Biochemist: How does an antibody grip a site that mixes small helical side chains, charged groups and a loop with exposed backbone? The target is a YlxR domain-containing protein from Cyanobacteriota, and the binder is an Fv.

Target: MSRLPQGYRRCIACRRLAHRQEFWRVIRLASTGAIALDQGEGRSAYLCPTVACFNQGRRKNRLGRALRSAIPDSVWVALEARLSVTICPSLSEGSDG

Starting Fv: VH: EVQLVQSGAEVKKPGESLKISCKGSGYSFTRYYIGWVRQMPGKGLEWMGIIDPGNSGTRYSPSFQGQVTISADKSITTAYLQWSSLKASDTAMYYCARLWQSQGPYTFDLWGQGTLVTVSS VL: DIVMTQTPLSSPVTLGQPASISCRSSQSGGSRAPLYQTSWLQQRPGQPPRLLIYELVFLASGVPDRFSGSGAGTDFTLKISRVEAEDVGVYYCMQVLKNTFTFGGGTKVEIK

Here is the predicted structure of the unmutated complex.
Amino acid sequence: MSRLPQGYRRCIACRRLAHRQEFWRVIRLASTGAIALDQGEGRSAYLCPTVACFNQGRRKNRLGRALRSAIPDSVWVALEARLSVTICPSLSEGSDG
Amino acid sequence: EVQLVQSGAEVKKPGESLKISCKGSGYSFTRYYIGWVRQMPGKGLEWMGIIDPGNSGTRYSPSFQGQVTISADKSITTAYLQWSSLKASDTAMYYCARLWQSQGPYTFDLWGQGTLVTVSS
Amino acid sequence: DIVMTQTPLSSPVTLGQPASISCRSSQSGGSRAPLYQTSWLQQRPGQPPRLLIYELVFLASGVPDRFSGSGAGTDFTLKISRVEAEDVGVYYCMQVLKNTFTFGGGTKVEIK
Repeated sequence: MSRLPQGYRRCIACRRLAHRQEFWRVIRLASTGAIALDQGEGRSAYLCPTVACFNQGRRKNRLGRALRSAIPDSVWVALEARLSVTICPSLSEGSDG
Repeated sequence: EVQLVQSGAEVKKPGESLKISCKGSGYSFTRYYIGWVRQMPGKGLEWMGIIDPGNSGTRYSPSFQGQVTISADKSITTAYLQWSSLKASDTAMYYCARLWQSQGPYTFDLWGQGTLVTVSS
Repeated sequence: DIVMTQTPLSSPVTLGQPASISCRSSQSGGSRAPLYQTSWLQQRPGQPPRLLIYELVFLASGVPDRFSGSGAGTDFTLKISRVEAEDVGVYYCMQVLKNTFTFGGGTKVEIK
């Protein structure tokens, strides 16, 4: 695989290349081996925050295989819950701001 | 350093206008919503509203709709909270906090230091 | 309208002893999604709030593992396994539902 630009990662499901801030990050913590979300030191996998990539990441244990660890149910439930929320500020009119 | 820095304390009289600020630094400002939270003296936290600083879209808590204006200037990475006519009941500490725009987590992970607003005759 | 009710209002604790803070949401519905839309904040005296736990169980960056979160149904619990002097402050639960952010009334933790 060619060298990635600084700060760029690939989704484990769809292989999209983007800056790491566009992805969910799942970490196997080096200190404990526990699975954490968003922050921590350790082996990481990146996943687009979409239904399609969530499903692909869960299917055939892609996320668990990428992290070389079992993924707790609480991780899957938390990620799924993120997809069910719609926090979206509304424009009151044609703001160009 | 990643931080939200708010404008200094204000002492005002009823009927006066006020605009307080929240400047973000050390991160991609338009990747986060900015929320405003009120804390009346000796009381808990109350969500006032949020803004998308990229397009200035807002959402207000029903309790604050029409009572304040939330705005942003992304060119200077700053969000604002504004009153057109202050009341004594507006005396409180006001915090800004950021919220990740993507699909979660939906929580405020970084908070400003607060701006104390005192409104008295 | 969602109401978040915290108990106790005040929790005086001896240093080194555990503390447990409860929060109940008026929202019901049987889905586990609302449970995972909860957070806990700490506000030390004279300081802004600080995120401790988000999505029910996950520690925020820099938060020691003596803090933990759990929940079932509409009930959420924050536990401190061994209270330290720096843990003095007010703790707030928060839930995100229906595009709104709702805070609990707060629980004061103090050393006795």

Structural biologist: It has to combine nonpolar packing with polar pairing. All structures and binding effects here are computed, and none has been tested experimentally. Numbering is sequential along each chain; antibody residues carry VH or VL, and the rest are the target's. Each round is compared with the reference, the best design so far.

Biochemist: Start with VH Trp100Tyr in CDR-H3, where the tryptophan only grazes Gln21.

Structural biologist: Predicted affinity rises, and this becomes the reference. The tyrosine hydrogen-bonds to the Gln21 backbone, and VH Gln103 gains bonds to the Gln21 and Phe23 backbones, though VH Tyr106 loses its bond to Arg82. A smaller ring with a hydroxyl probably suits this polar edge.

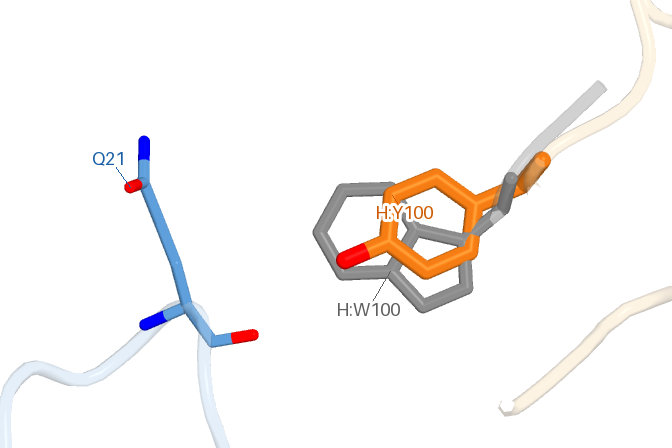
VH Trp100Tyr beside Gln21, with the old side chain gray, the new one orange and the target blue. Here and below, any dashes link polar atoms that lie close in one sampled model; the text follows the consensus of the predictions, so the two can differ.

Biochemist: VH Gln103 makes those bonds and also touches Pro49. What does VH Gln103Leu do?

Structural biologist: It ranks worse. Leucine lies against Glu22, Phe23 and Pro49 and keeps a main-chain bond to Trp24, but its side chain cannot hydrogen-bond. The added packing apparently fails to compensate.

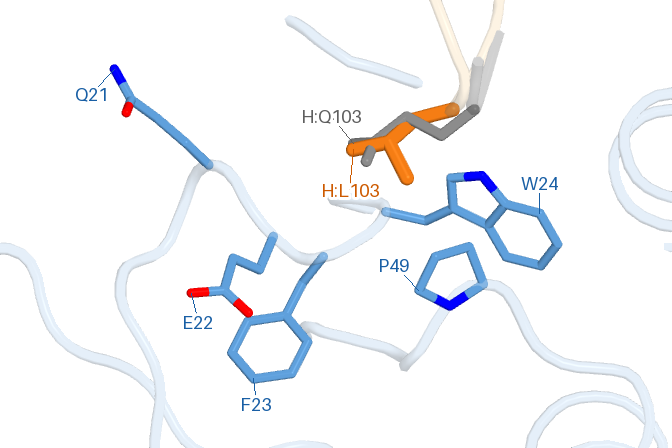
VH Gln103Leu with Gln21 through Trp24 and Pro49.

Biochemist: In CDR-L3, VL Asn99 touches Ile87 and bonds to its backbone. And VL Asn99Met?

Structural biologist: The model makes it less likely to bind. Methionine meets Val85 instead, while VH Tyr33 and VH Ile50 lose Pro89. The longer side chain may displace the target's loop.

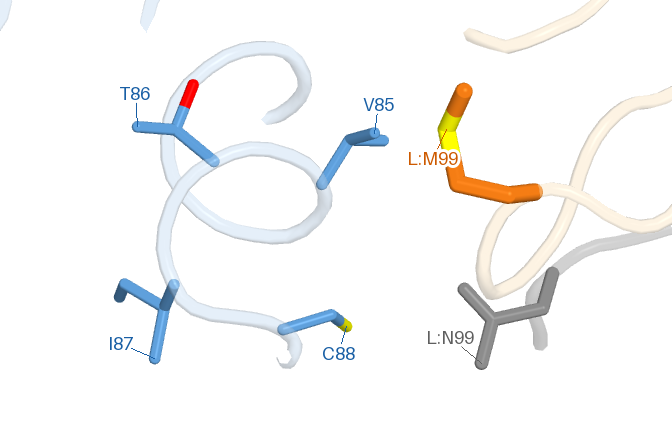
VL Asn99Met with Val85 through Cys88.

Biochemist: VH Gly57 in CDR-H2 skims Pro89 through Ser92. How does VH Gly57Asp fare?

Structural biologist: It is predicted to be neutral, so the reference stays. Aspartate and VH Arg59 contact Pro89, but the bonds from VH Thr58 to Ser90 and VL Asn99 to Ile87 disappear. Gains and losses plausibly cancel.

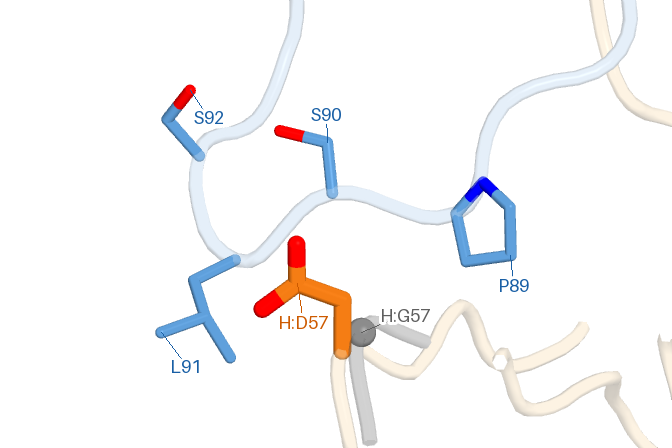
VH Gly57Asp with Pro89 through Ser92.

Biochemist: Back at VL Asn99, against Ile87, what about VL Asn99Gly?

Structural biologist: It ranks about level and is not kept. Glycine makes a backbone-to-backbone bond with Thr86. The asparagine side chain thus seems dispensable, which points to bulk as methionine's problem.

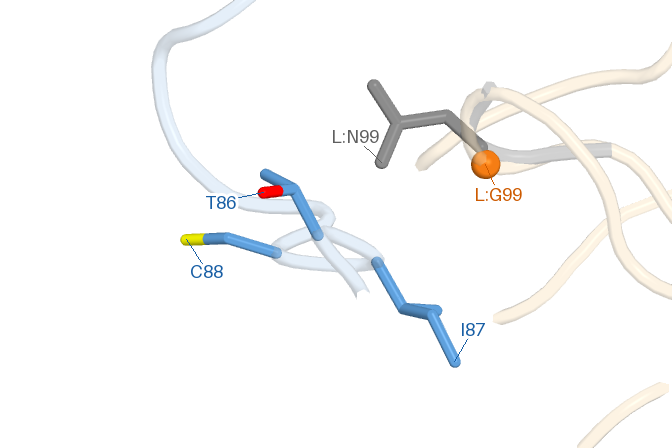
VL Asn99Gly with Thr86, Ile87 and Cys88.

Biochemist: VL Phe58 in CDR-L2 rests on Leu37, Val75 and Ala78. What follows from VL Phe58Asn?

Structural biologist: Predicted affinity falls. Asparagine hardly reaches Leu37, and VH Gln103 loses its bonds to Gln21 and Phe23. A small amide is probably poor cover for this hydrophobic patch.

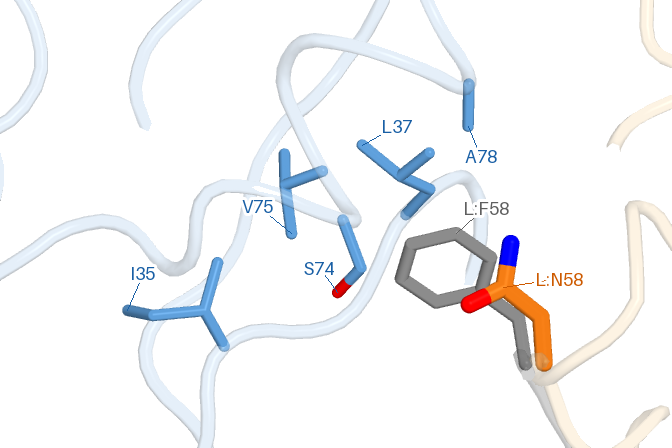
VL Phe58Asn with Leu37, Val75 and Ala78.

Biochemist: VL Ala33 in CDR-L1 touches Ala81 on the helix. What about VL Ala33Ile?

Structural biologist: That scores above the reference and replaces it. Isoleucine keeps Ala81 and extends to Glu80, likely burying more helix surface without disturbing other contacts.

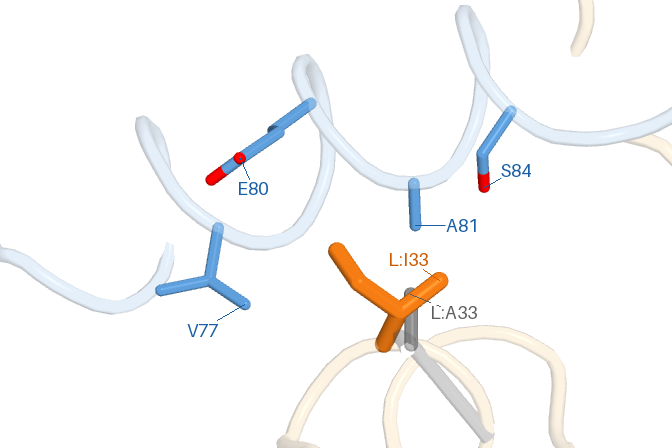
VL Ala33Ile with Val77, Glu80, Ala81 and Ser84.

Biochemist: VH Pro105 in CDR-H3 sits against Asp38 and Arg82. How does VH Pro105Ser compare?

Structural biologist: The swap is predicted to be deleterious. Serine retains only Arg82, VH Tyr106 loses that same residue, and VH Arg31 gives up its bond to Gln21. Proline's rigid ring may hold the loop in a useful shape.

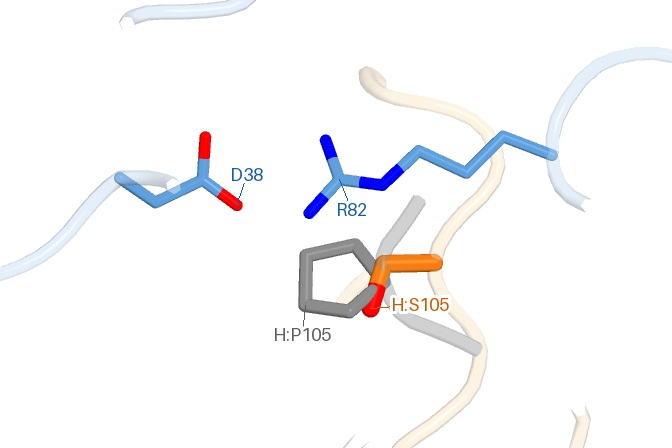
VH Pro105Ser with Asp38 and Arg82.

Biochemist: Now pair VH Tyr33Trp with VH Gln103Leu. The CDR-H1 tyrosine bonds to the Ile87 backbone and touches Pro89; the glutamine bonds to Gln21 and Phe23.

Structural biologist: Together they rank worse. Tryptophan covers Ile87 through Pro89 and leucine meets Glu22 and Pro49, but those hydrogen bonds are gone. Their loss may be the cost, though the tryptophan's own effect is unresolved.

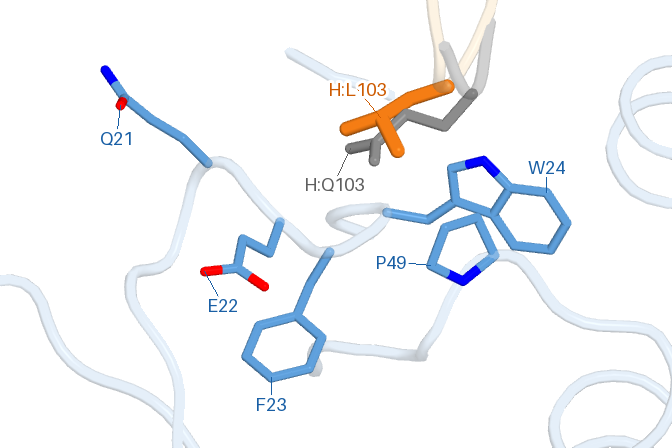
VH Gln103Leu with Gln21 through Trp24 and Pro49.

Biochemist: What of VH Gln101Ser with VH Pro105Ser? This glutamine has no stable target contact, while the proline touches Asp38 and Arg82.

Structural biologist: The pair scores below the reference. VH Ser101 finds no lasting partner, VH Ser105 keeps only Arg82, and framework VL Tyr54 loses its bond to Asp38. That fits a shaping role for proline, without isolating either swap.

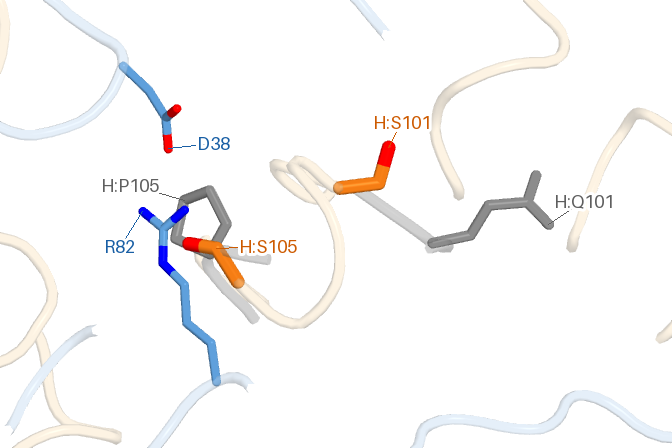
VH Pro105Ser and VH Gln101Ser with Asp38 and Arg82.

Biochemist: And VH Asp52His with VH Gln103Leu? The CDR-H2 aspartate touches Pro89, and the glutamine bonds to Gln21 and Phe23.

Structural biologist: Binding is less likely, by the model. Histidine leaves Pro89 and just brushes Leu91, and VH Thr58 loses Ser90. Leucine adds a main-chain bond to Arg82 but again forfeits the glutamine's side-chain bonds. Either swap could contribute.

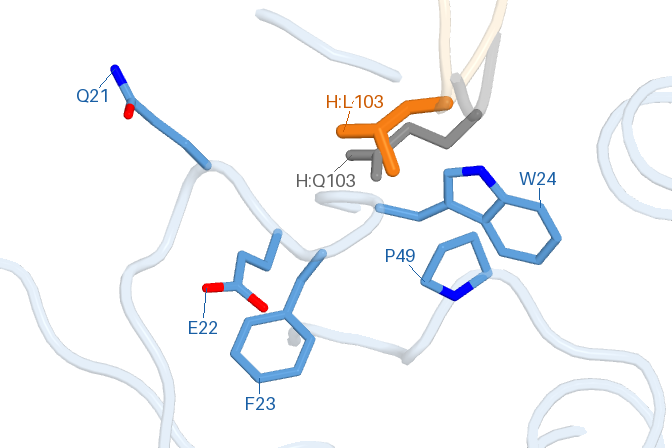
VH Gln103Leu with Gln21 through Trp24 and Pro49.

Biochemist: VL Tyr36 in CDR-L1 lies across Ser74, Val77 and Ala78. What happens with VL Tyr36Met?

Structural biologist: It ranks worse. Methionine touches the same residues, and VL Ile33 loses Glu80 while VH Tyr106 gains bonds to the target's backbone. The contacts don't clearly explain this; perhaps a flat ring fits the helix better.

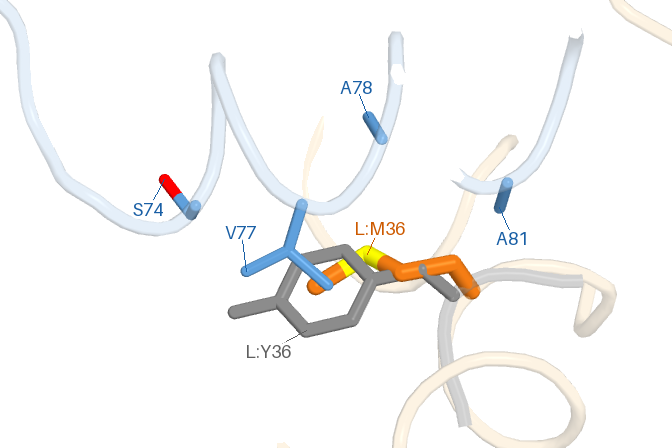
VL Tyr36Met with Ser74, Val77, Ala78 and Ala81.

Biochemist: Consider VL Ile33Leu with VL Ser61Asp. Isoleucine touches Glu80 and Ala81, and the CDR-L2 serine touches Gln39.

Structural biologist: Predicted affinity is about unchanged, and neither is kept. Both new residues retain the old partners, suggesting some tolerance at these positions.

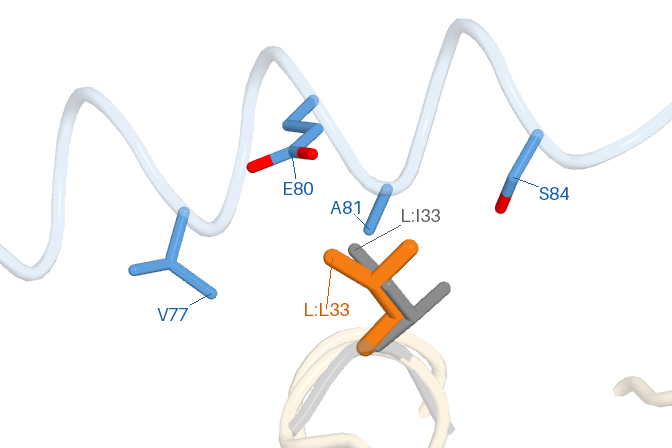
VL Ile33Leu with Val77, Glu80, Ala81 and Ser84.

Biochemist: VL Val96 in CDR-L3 contacts Ile87. What does VL Val96Tyr bring?

Structural biologist: It scores about level, so valine stays. Tyrosine touches Val85 and Ile87 and bonds to the Thr86 backbone. The cost of taking its hydroxyl out of water may offset those additions.

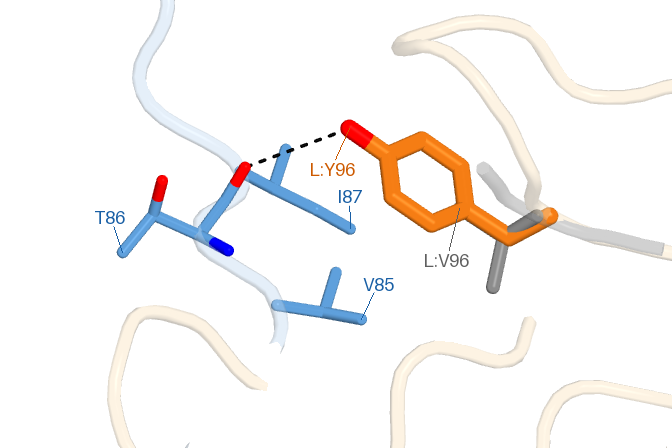
VL Val96Tyr with Val85, Thr86 and Ile87.

Biochemist: How about VH Gly104Asp with VL Leu59Gly? The CDR-H3 glycine lightly touches Arg82, as the CDR-L2 leucine does Gln39.

Structural biologist: This round ranks far worse. The model cannot place the antibody reliably, so there are no contacts to interpret. Aspartate may strain or crowd CDR-H3, or glycine may loosen CDR-L2.

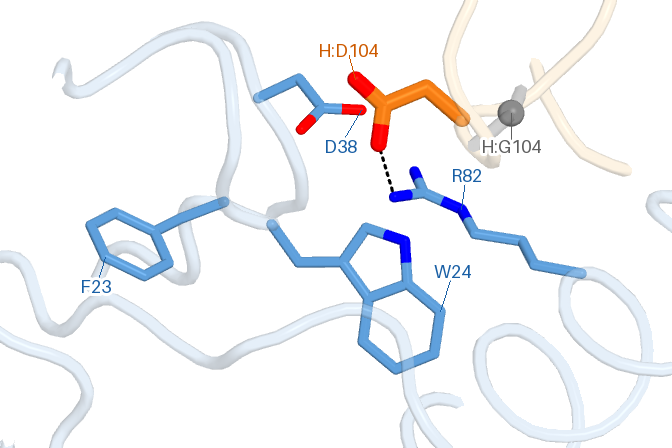
VH Gly104Asp with Phe23, Trp24, Asp38 and Arg82.

Biochemist: Take VH Tyr106Met with VL Val96Phe. The CDR-H3 tyrosine rests on Arg82 and Val85, and the valine on Ile87.

Structural biologist: The pair is predicted to be beneficial and joins the reference. Both new side chains contact Val85, Thr86 and Ile87, while VH Trp47, VH Ile50 and VH Arg59 also close around Ile87. This hydrophobic enclosure seems to outweigh VH Gln103 losing its bonds to Gln21 and Phe23. Neither swap can be credited alone.

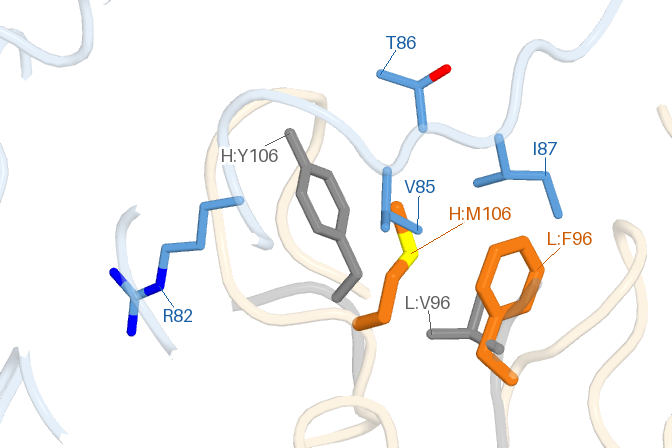
VH Tyr106Met and VL Val96Phe with Arg82 and Val85 through Ile87.

Biochemist: Which design is best overall?

Structural biologist: The one carrying VH Trp100Tyr, VH Tyr106Met, VL Ala33Ile and VL Val96Phe. It ranks far better than the start, with a confidently predicted interface.

Its sequence: VH: EVQLVQSGAEVKKPGESLKISCKGSGYSFTRYYIGWVRQMPGKGLEWMGIIDPGNSGTRYSPSFQGQVTISADKSITTAYLQWSSLKASDTAMYYCARLYQSQGPMTFDLWGQGTLVTVSS VL: DIVMTQTPLSSPVTLGQPASISCRSSQSGGSRIPLYQTSWLQQRPGQPPRLLIYELVFLASGVPDRFSGSGAGTDFTLKISRVEAEDVGVYYCMQFLKNTFTFGGGTKVEIK

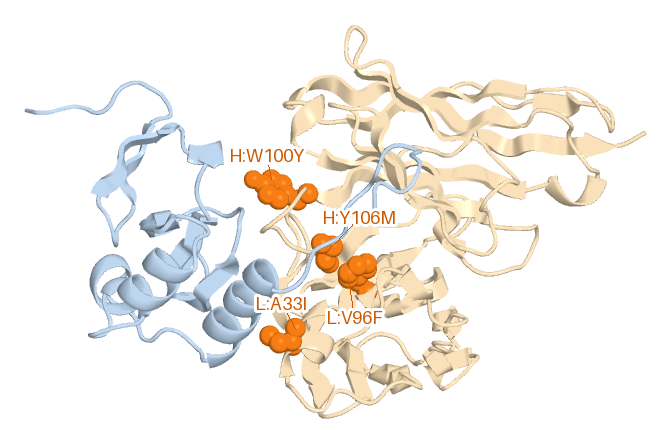
The final complex, with the target pale blue, the binder pale orange and the changed side chains as orange spheres.

Biochemist: So what does this target want from a binder?

Structural biologist: The predictions favor nonpolar side chains around Val85 through Ile87, supplied jointly by VH Met106 and VL Phe96. Along the helix, they favor rings at VL Tyr36 and VL Phe58 and a larger aliphatic residue such as VL Ile33. Salt bridges from VL Arg32 to Asp73 and VL Glu55 to Arg82 persist, though no round probes them.

In CDR-H3 they prefer polar VH Gln103, rigid VH Pro105 and the smaller ring of VH Tyr100, although its bond to Gln21 is absent from the final model. They disfavor leucine in place of VH Gln103, methionine in place of VL Asn99, and especially VH Gly104Asp combined with VL Leu59Gly. Extra contacts alone do not ensure higher predicted affinity; the side chain's shape and polarity also need to suit the surface it covers.